# Shaping a nanobody against a DUF1801 domain-containing protein

The starting design is a nanobody that meets its target, a DUF1801 domain-containing protein, with all three CDR loops.

Target sequence: MAVAEKLSVVDIYMDRLQHGRKAEIETLRHLILDAVPGLDEAIKWNAPSFGLGDDRLTMRIHPGDRLQLILHRGAKAGADDFFRFEDPDRIIAWAAPDRGVVTFKDAADLKEKSDVLPEILRRWVACTTR

Starting nanobody: QVQLQESGGGLVQAGGSLRLSCAASEHTSNIVVVGWFRQAPGKEREFVAAILVFSGKTYYADSVKGRFTISRDNAKRTQYLQMSSLKPEDTAVYYCAAAELVQDDPELKLKTYWGQGTQVTVSS

Here is the predicted structure of the unmutated complex.
């Protein structure tokens, strides 16, 4: 079960990160990368960020013990008034039709949302990367 | 700026060992990762190994895993590459590298410093 490790800028960021929920951040990071193969990862706005070409999923982990995942369209935000995204599990709080926030209150909440989040993320990236 | 000084290269027979050293000229808290790259004639420079300065976690290219070991003495600002079971395909110029975090950058931009390179030649 040996997996070749690849060094990324997110590994470097995490190495130095002082955060009470560091283990949960790593769990969410790996869930995202496993859910959508081929995502690029980087640091944007002082947090892990993920996309294809440009960013679509960005964590918000500051200040304090915050852990949120922001679904967004980066430079394409607000360009389509008819954009809609189905959220039948209602785990996304929408700030705009193309900007949503998933909040993880604690480790148990992260575990619970992990059942549905991969499918949500695959659809988000697929419908926003075109 | 940070200057890197490499040593330990040379000619060795296949199956042999070499230890490369690389020392940095300045103290800086902003070096966050150090490593080794190599470049064979006619090829692009490729990653060999890296070590994270804070935790000491290590990373290796698949081609060298199990044969090469990177280590660092933070007090001496020196990293080492212990090369064992050397093969002719390991023949290359080996470059020491250190990455400095650009201060106050919310995107974690890095500035990389390179050594001059040291030749490693593995004969059959």
């Amino acid at each position: 079960m040996a997996v070749a490790e690849k060094l990324s800028v997110v590994d470097i960021y995490m190495d130095r990160l002082q955060h009470g929920r560091k283990a949960e951040i790593e769990t969410l990071r790996h869930l995202i990368l496993d859910a959508v193969p081929g995502l690029d990862e980087a640091i944007k706005w002082n947090a892990p960020s993920f996309g294809l070409g440009d960013d679509r999923l960005t964590m918000r982990i500051h200040p304090g013990d915050r852990l949120q995942l922001i679904l967004h369209r980066g430079a394409k935000a607000g360009a389509d008034d008819f954009f809609r995204f189905e959220d039948p599990d209602r785990i996304i709080a929408w700030a705009a039709p193309d900007r949503g926030v998933v909040t993880f209150k604690d480790a148990a909440d992260l575990k619970e949302k992990s059942d549905v989040l991969p499918e949500i993320l695959r659809r988000w990236v697929a419908c926003t990367t075109r | 700026q940070v200057q890197l000084q490499e040593s330990g290269g040379g000619l060795v027979q296949a199956g042999g060992s070499l230890r490369l050293s690389c020392a940095a000229s300045e103290h800086t808290s902003n070096i966050v990762v150090v490593g080794w790259f190599r470049q064979a004639p006619g090829k692009e420079r490729e990653f060999v190994a890296a070590i994270l300065v804070f935790s000491g976690k290590t990373y290796y290219a698949d081609s060298v895993k199990g044969r090469f070991t990177i280590s660092r003495d933070n007090a001496k600002r020196t990293q080492y590459l212990q090369m064992s079971s050397l093969k002719p395909e390991d023949t290359a110029v080996y470059y020491c590298a250190a990455a400095e975090l650009v201060q106050d950058d919310p995107e974690l931009k890095l500035k990389t410093y390179w050594g001059q390179g040291t030749q490693v030649t593995v004969s059959s």

Residues are numbered sequentially along each chain, not by an antibody scheme. All structures and binding outcomes here are computed, not measured.

CDR1 and CDR2 lie against the target's helical residues I12, D15 and R16, with CDR2 also reaching K6 and L7. CDR3 touches the target's V9, I12 and Y13 and runs along I43 to N46. Each variant carries one mutation and is compared with the template, the best design so far.

## CDR2 beside the target's K6 and L7

The binder's Y59 rests against the target's K6 and L7. What happens with Y to K at position 59? Predicted affinity decreases. The lysine keeps both contacts and hydrogen-bonds to the K6 backbone, but the binder moves and CDR3 loses its hydrogen bond to the target's N46. A flexible chain may support this spot less well than a ring.

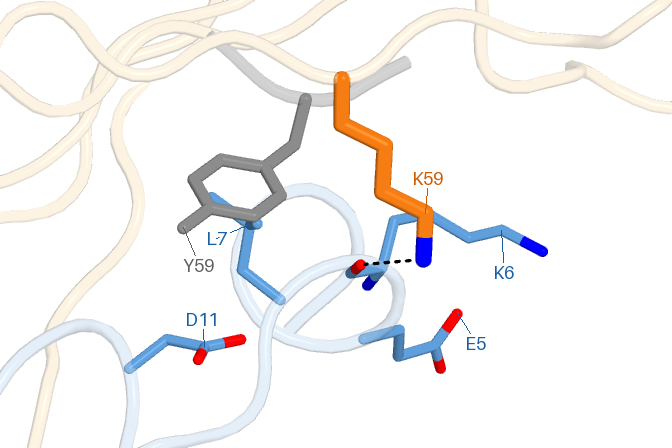
Y to K at position 59 near the target's K6 and L7, with the old side chain gray, the new one orange and target residues blue. The close-ups each come from a single predicted structure, whose polar contacts are dashed; only those that persist from model to model count as bonds in the text.

How does Y to M at position 59 fare, putting a nonpolar chain beside those same two residues? It ranks lower. Methionine holds only L7, and the binder again shifts, so hydrophobicity alone seems insufficient.

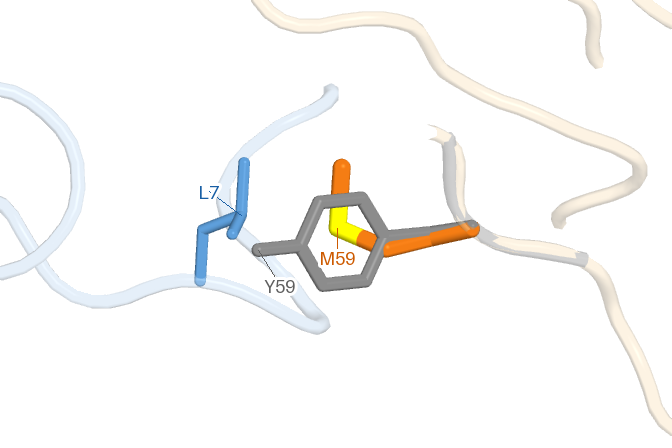
Y to M at position 59 beside the target's L7, with the old binder laid onto the new pose.

The binder's A50 only grazes the target's L7. What does A to V at position 50 do? Predicted affinity holds steady. Valine makes hardly more contact, and while the binder's L52 gains L7, its L108 loses the target's I12.

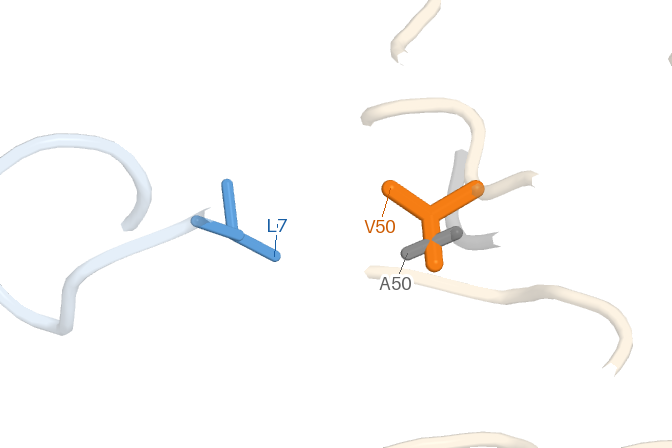
A to V at position 50, with the target's L7.

## CDR3 and CDR2 along the helix

The binder's L110 just brushes the target's I12. Does L to I at position 110 matter? Predicted affinity increases, and this variant becomes the template. Isoleucine nestles against both V9 and I12 of the target, probably because branching nearer the backbone fits this hydrophobic patch. As the binder resettles, its F37 reaches the target's A2, its L101 meets I12, and its L108 forms a backbone hydrogen bond with I43, though a few other contacts lapse.

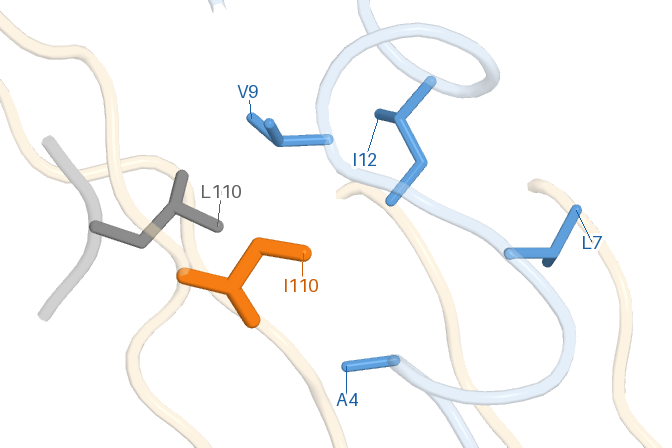
L to I at position 110, with the target's A4, L7, V9 and I12.

In this template, the binder's F54 leans on the target's R16. What follows from F to I at position 54? The variant ranks lower. Isoleucine keeps R16 and adds contact and a backbone hydrogen bond with the target's D15. However, the binder shifts and CDR3 loses its new links to V9, I12 and I43, which may outweigh the local gain.

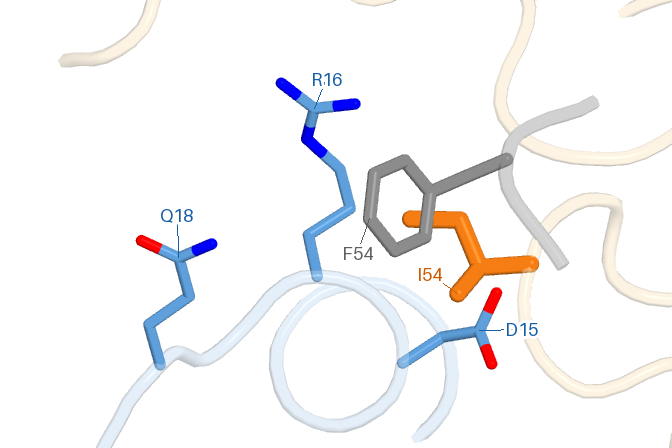
F to I at position 54, with the target's D15, R16 and Q18.

The binder's Y59 now lies against just the target's L7. How about Y to N at position 59? Predicted affinity decreases sharply. Asparagine still touches L7 and hydrogen-bonds to the target's K6 backbone, but as with lysine, that bond apparently cannot replace a broad ring.

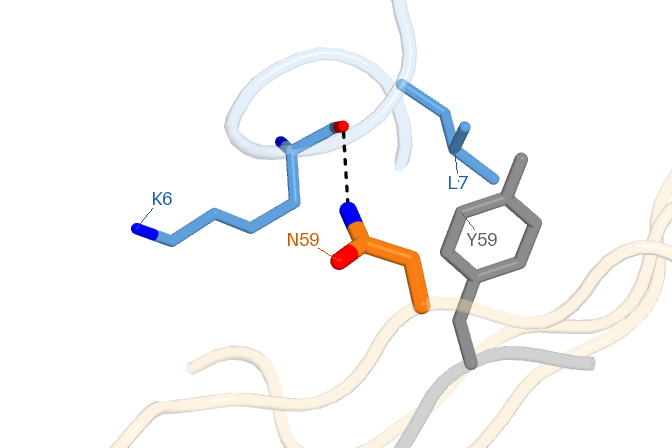
Y to N at position 59, with the target's K6 and L7.

Returning to the ring on the target's R16, what comes of F to L at position 54? It ranks far lower. Leucine keeps R16, yet the binder moves and the same three CDR3 links disappear. The ring may help hold this template in position.

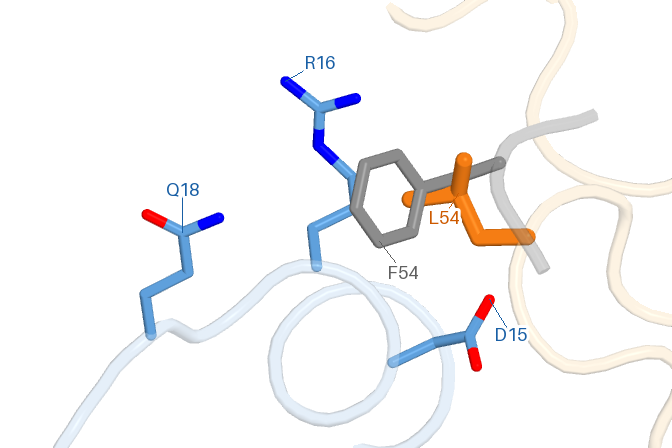
F to L at position 54, with the target's D15, R16 and Q18.

The binder's I110 sits against the target's V9 and I12. Where does I to M at position 110 lead? To a large decrease in predicted affinity. Methionine retains only I12, and the repositioned binder loses its backbone hydrogen bond to the target's W45. Since leucine also trails isoleucine, shape seems to count as well as hydrophobicity.

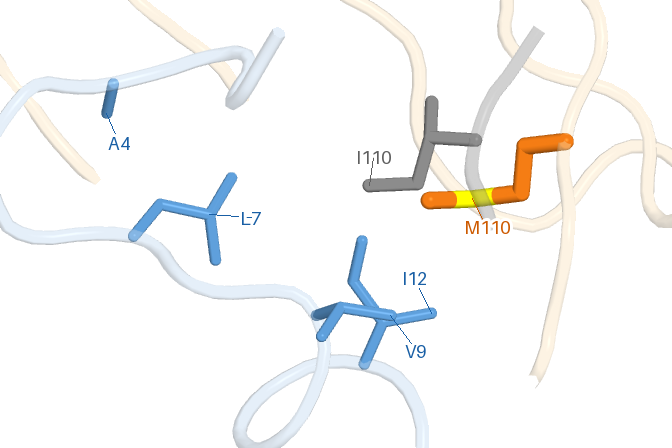
I to M at position 110, with the target's A4, L7, V9 and I12.

What if the tyrosine on the target's L7 becomes a compact hydrophobic residue, with Y to V at position 59? This ranks far below the template. Valine scarcely reaches L7 and is probably too short to cover it.

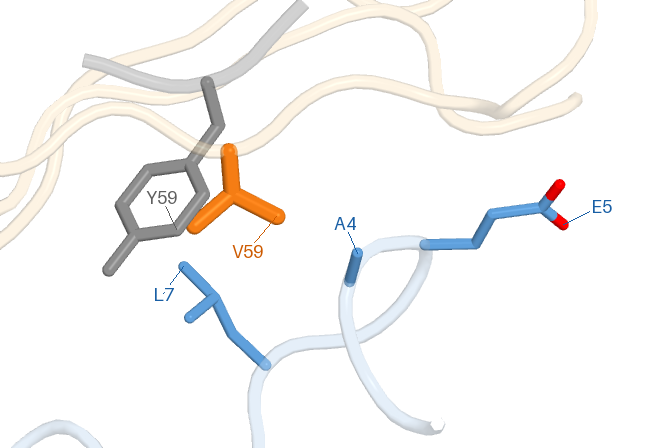
Y to V at position 59, with the target's A4, E5 and L7.

And F to M at position 54, exchanging the ring on the target's R16 for an unbranched chain? Predicted affinity decreases steeply. Methionine gives up R16 for contact and a backbone hydrogen bond with the target's D15. The binder shifts and loses its contact with A2 and its hydrogen bond to W45, again suggesting that the ring steadies this template.

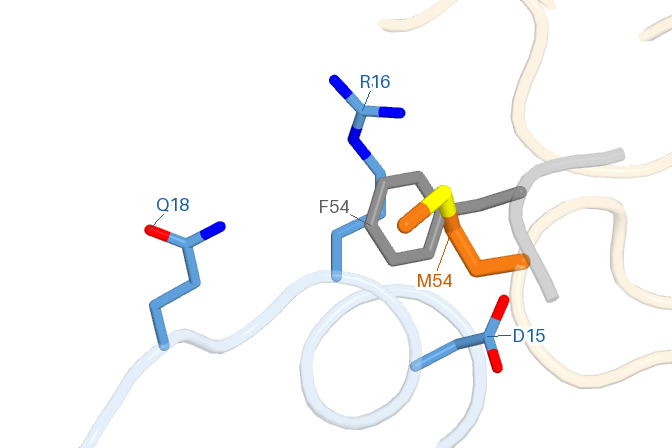
F to M at position 54, with the target's D15, R16 and Q18.

## Around the three loops

The binder's S29, in CDR1, has no lasting contact with the target. Does S to D at position 29 make a difference? The ranking barely moves. Aspartate finds no steady partner either, so its charge probably contributes little.

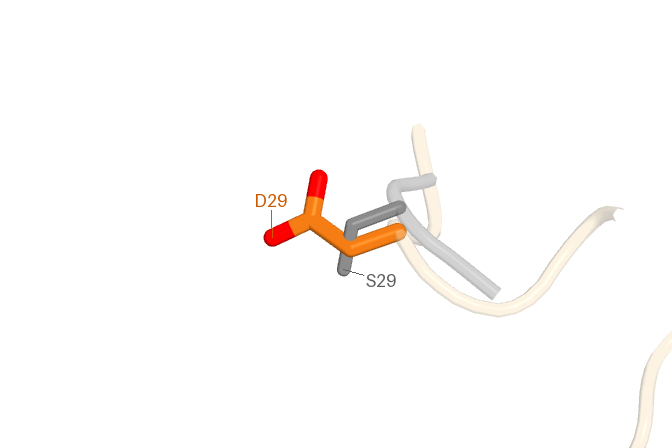
S to D at position 29, with no target residue close enough to draw.

The binder's P106 touches the target's W45, and their backbones share a hydrogen bond. What is the effect of P to Y at position 106? Predicted affinity is essentially unchanged. Tyrosine preserves both interactions and adds the target's K44, while the binder's V33 loses I12. The backbone pairing, which either residue can supply, may be what matters.

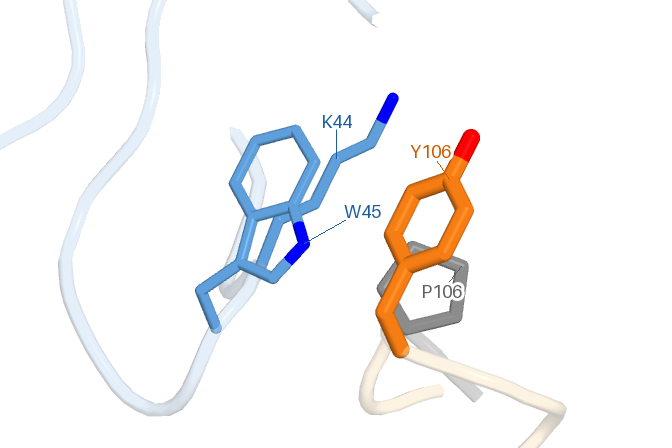
P to Y at position 106, with the target's K44 and W45.

The binder's Q103, in CDR3, makes no steady contact with the target. How does Q to R at position 103 compare? It ranks level with the template. Arginine also stays unengaged, which likely explains the tie.

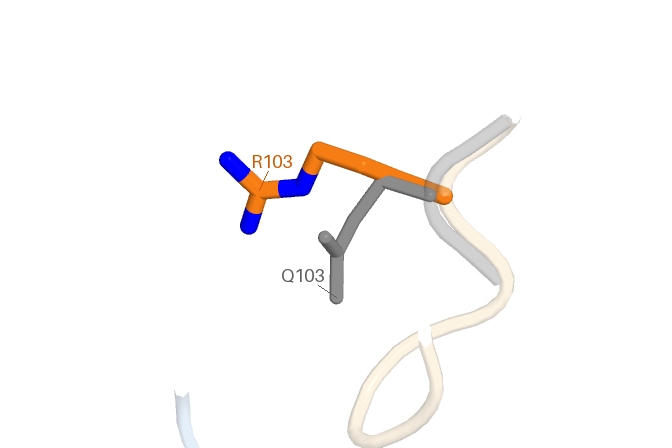
Q to R at position 103, with no target residue close enough to draw.

The binder's Y59 still lies on the target's L7. What does removing its hydroxyl do, with Y to F at position 59? Predicted affinity stays about the same, and phenylalanine keeps the L7 contact. Given the results for K, M, N and V, the ring appears important and the hydroxyl dispensable.

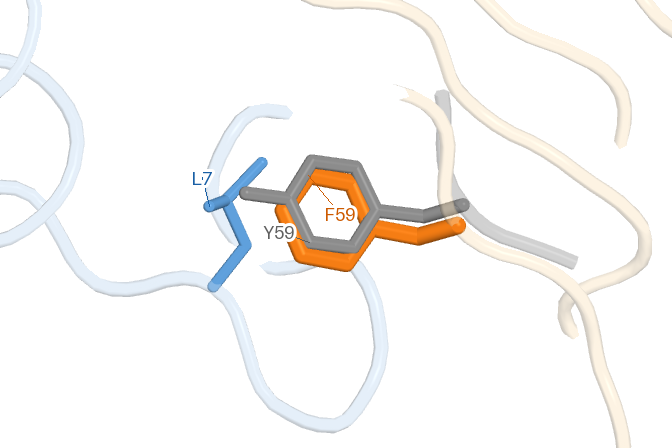
Y to F at position 59, beside the target's L7.

## CDR1 and its neighbors

The binder's V32 presses against the target's I12 and R16. What happens when V to G at position 32 removes its side chain? The variant ranks higher and becomes the template. Glycine only skims the target's I12 and D15, but the binder's L52 now reaches I12, and its F54 gains contact and a backbone hydrogen bond with D15. Removing bulk plausibly lets CDR2 settle closer to the helix.

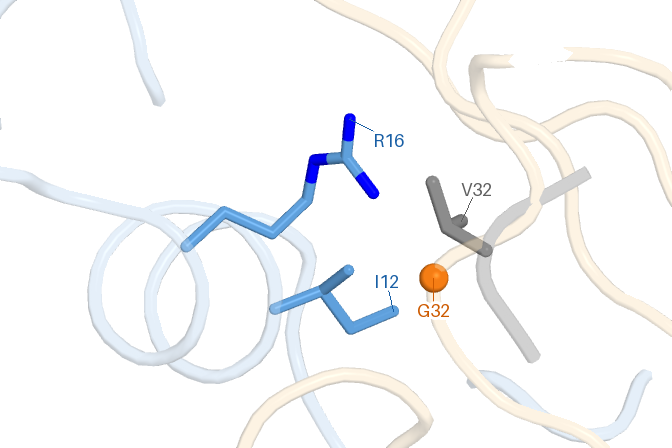
V to G at position 32, with the target's I12 and R16.

The binder's P106 still touches and pairs with the target's W45. How does P to Y at position 106 fare alongside G32? Predicted affinity again shows no clear change. Tyrosine keeps the W45 interactions and adds the target's K44, to no evident benefit.

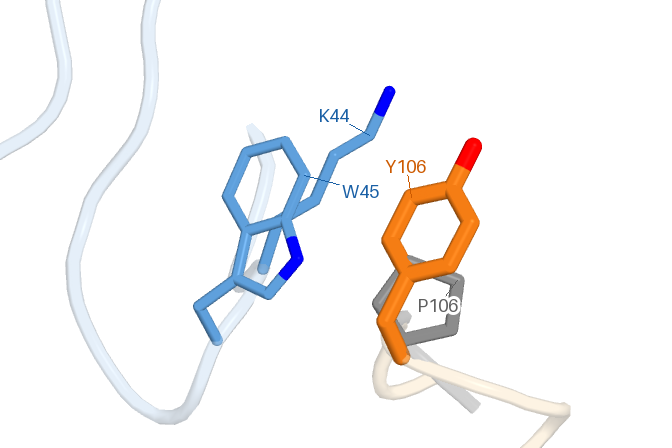
P to Y at position 106 in the G32 template, with the target's K44 and W45.

The binder's F54 now touches the target's D15 and R16, with a backbone hydrogen bond to D15. What does F to I at position 54 do here? It ranks about even with the template. Isoleucine preserves all these interactions, and this time the binder stays in place. The mutation was costly alongside V32, so G32 seems to make the loop less dependent on the ring.

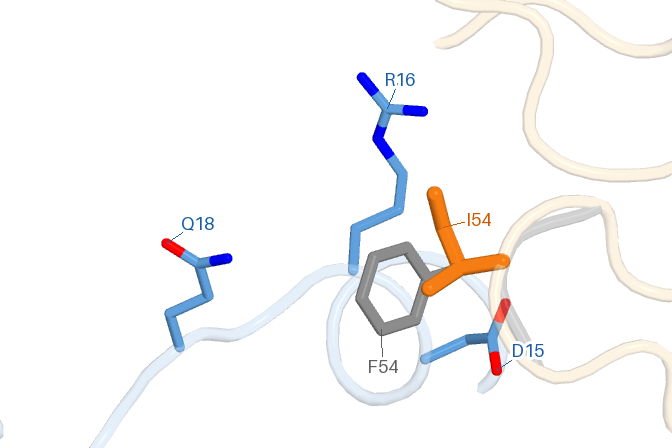
F to I at position 54 in the G32 template, with the target's D15, R16 and Q18.

## What this target wants

The best design carries two mutations, L to I at position 110 and V to G at position 32. It ranks far higher than the start, and its interface is predicted with confidence.

Final nanobody: QVQLQESGGGLVQAGGSLRLSCAASEHTSNIGVVGWFRQAPGKEREFVAAILVFSGKTYYADSVKGRFTISRDNAKRTQYLQMSSLKPEDTAVYYCAAAELVQDDPELKIKTYWGQGTQVTVSS

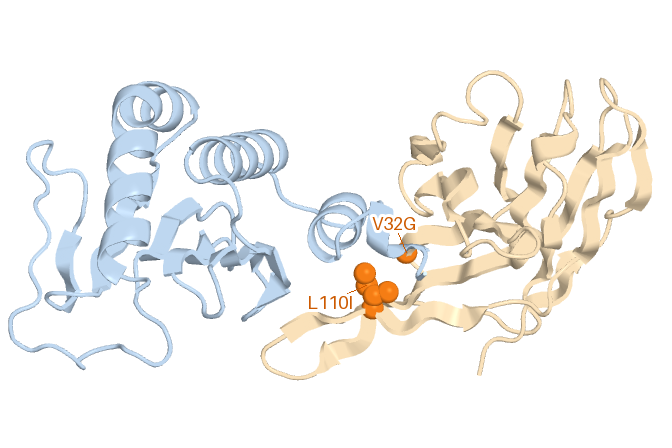
The final complex, with the target pale blue, the binder pale orange and the side chains that differ from the start as orange spheres.

The predictions favor close hydrophobic cover of the target's L7, V9 and I12. On the binder, that means isoleucine at 110 and an aromatic ring, Y or F, at 59, supported by V33, L52 and L101. Glycine is preferred to valine at 32, apparently leaving room for the binder's F54 and S55 to hydrogen-bond with the target's D15. Phenylalanine is the safest choice at 54, with isoleucine matching it only alongside G32.

The binder's residues 106 and 108 pair through their backbones with the target's W45 and I43, and 106 accepts either proline or tyrosine. Framework residues F37, F47 and W114 add contacts near the target's N-terminus, though none is varied here.

The predictions disfavor nonaromatic residues at 59, methionine at 110, and leucine or methionine at 54, at least alongside V32. Added charge at 29 or 103 brings no predicted gain, and a new hydrogen bond is no assurance of one when contacts elsewhere are lost.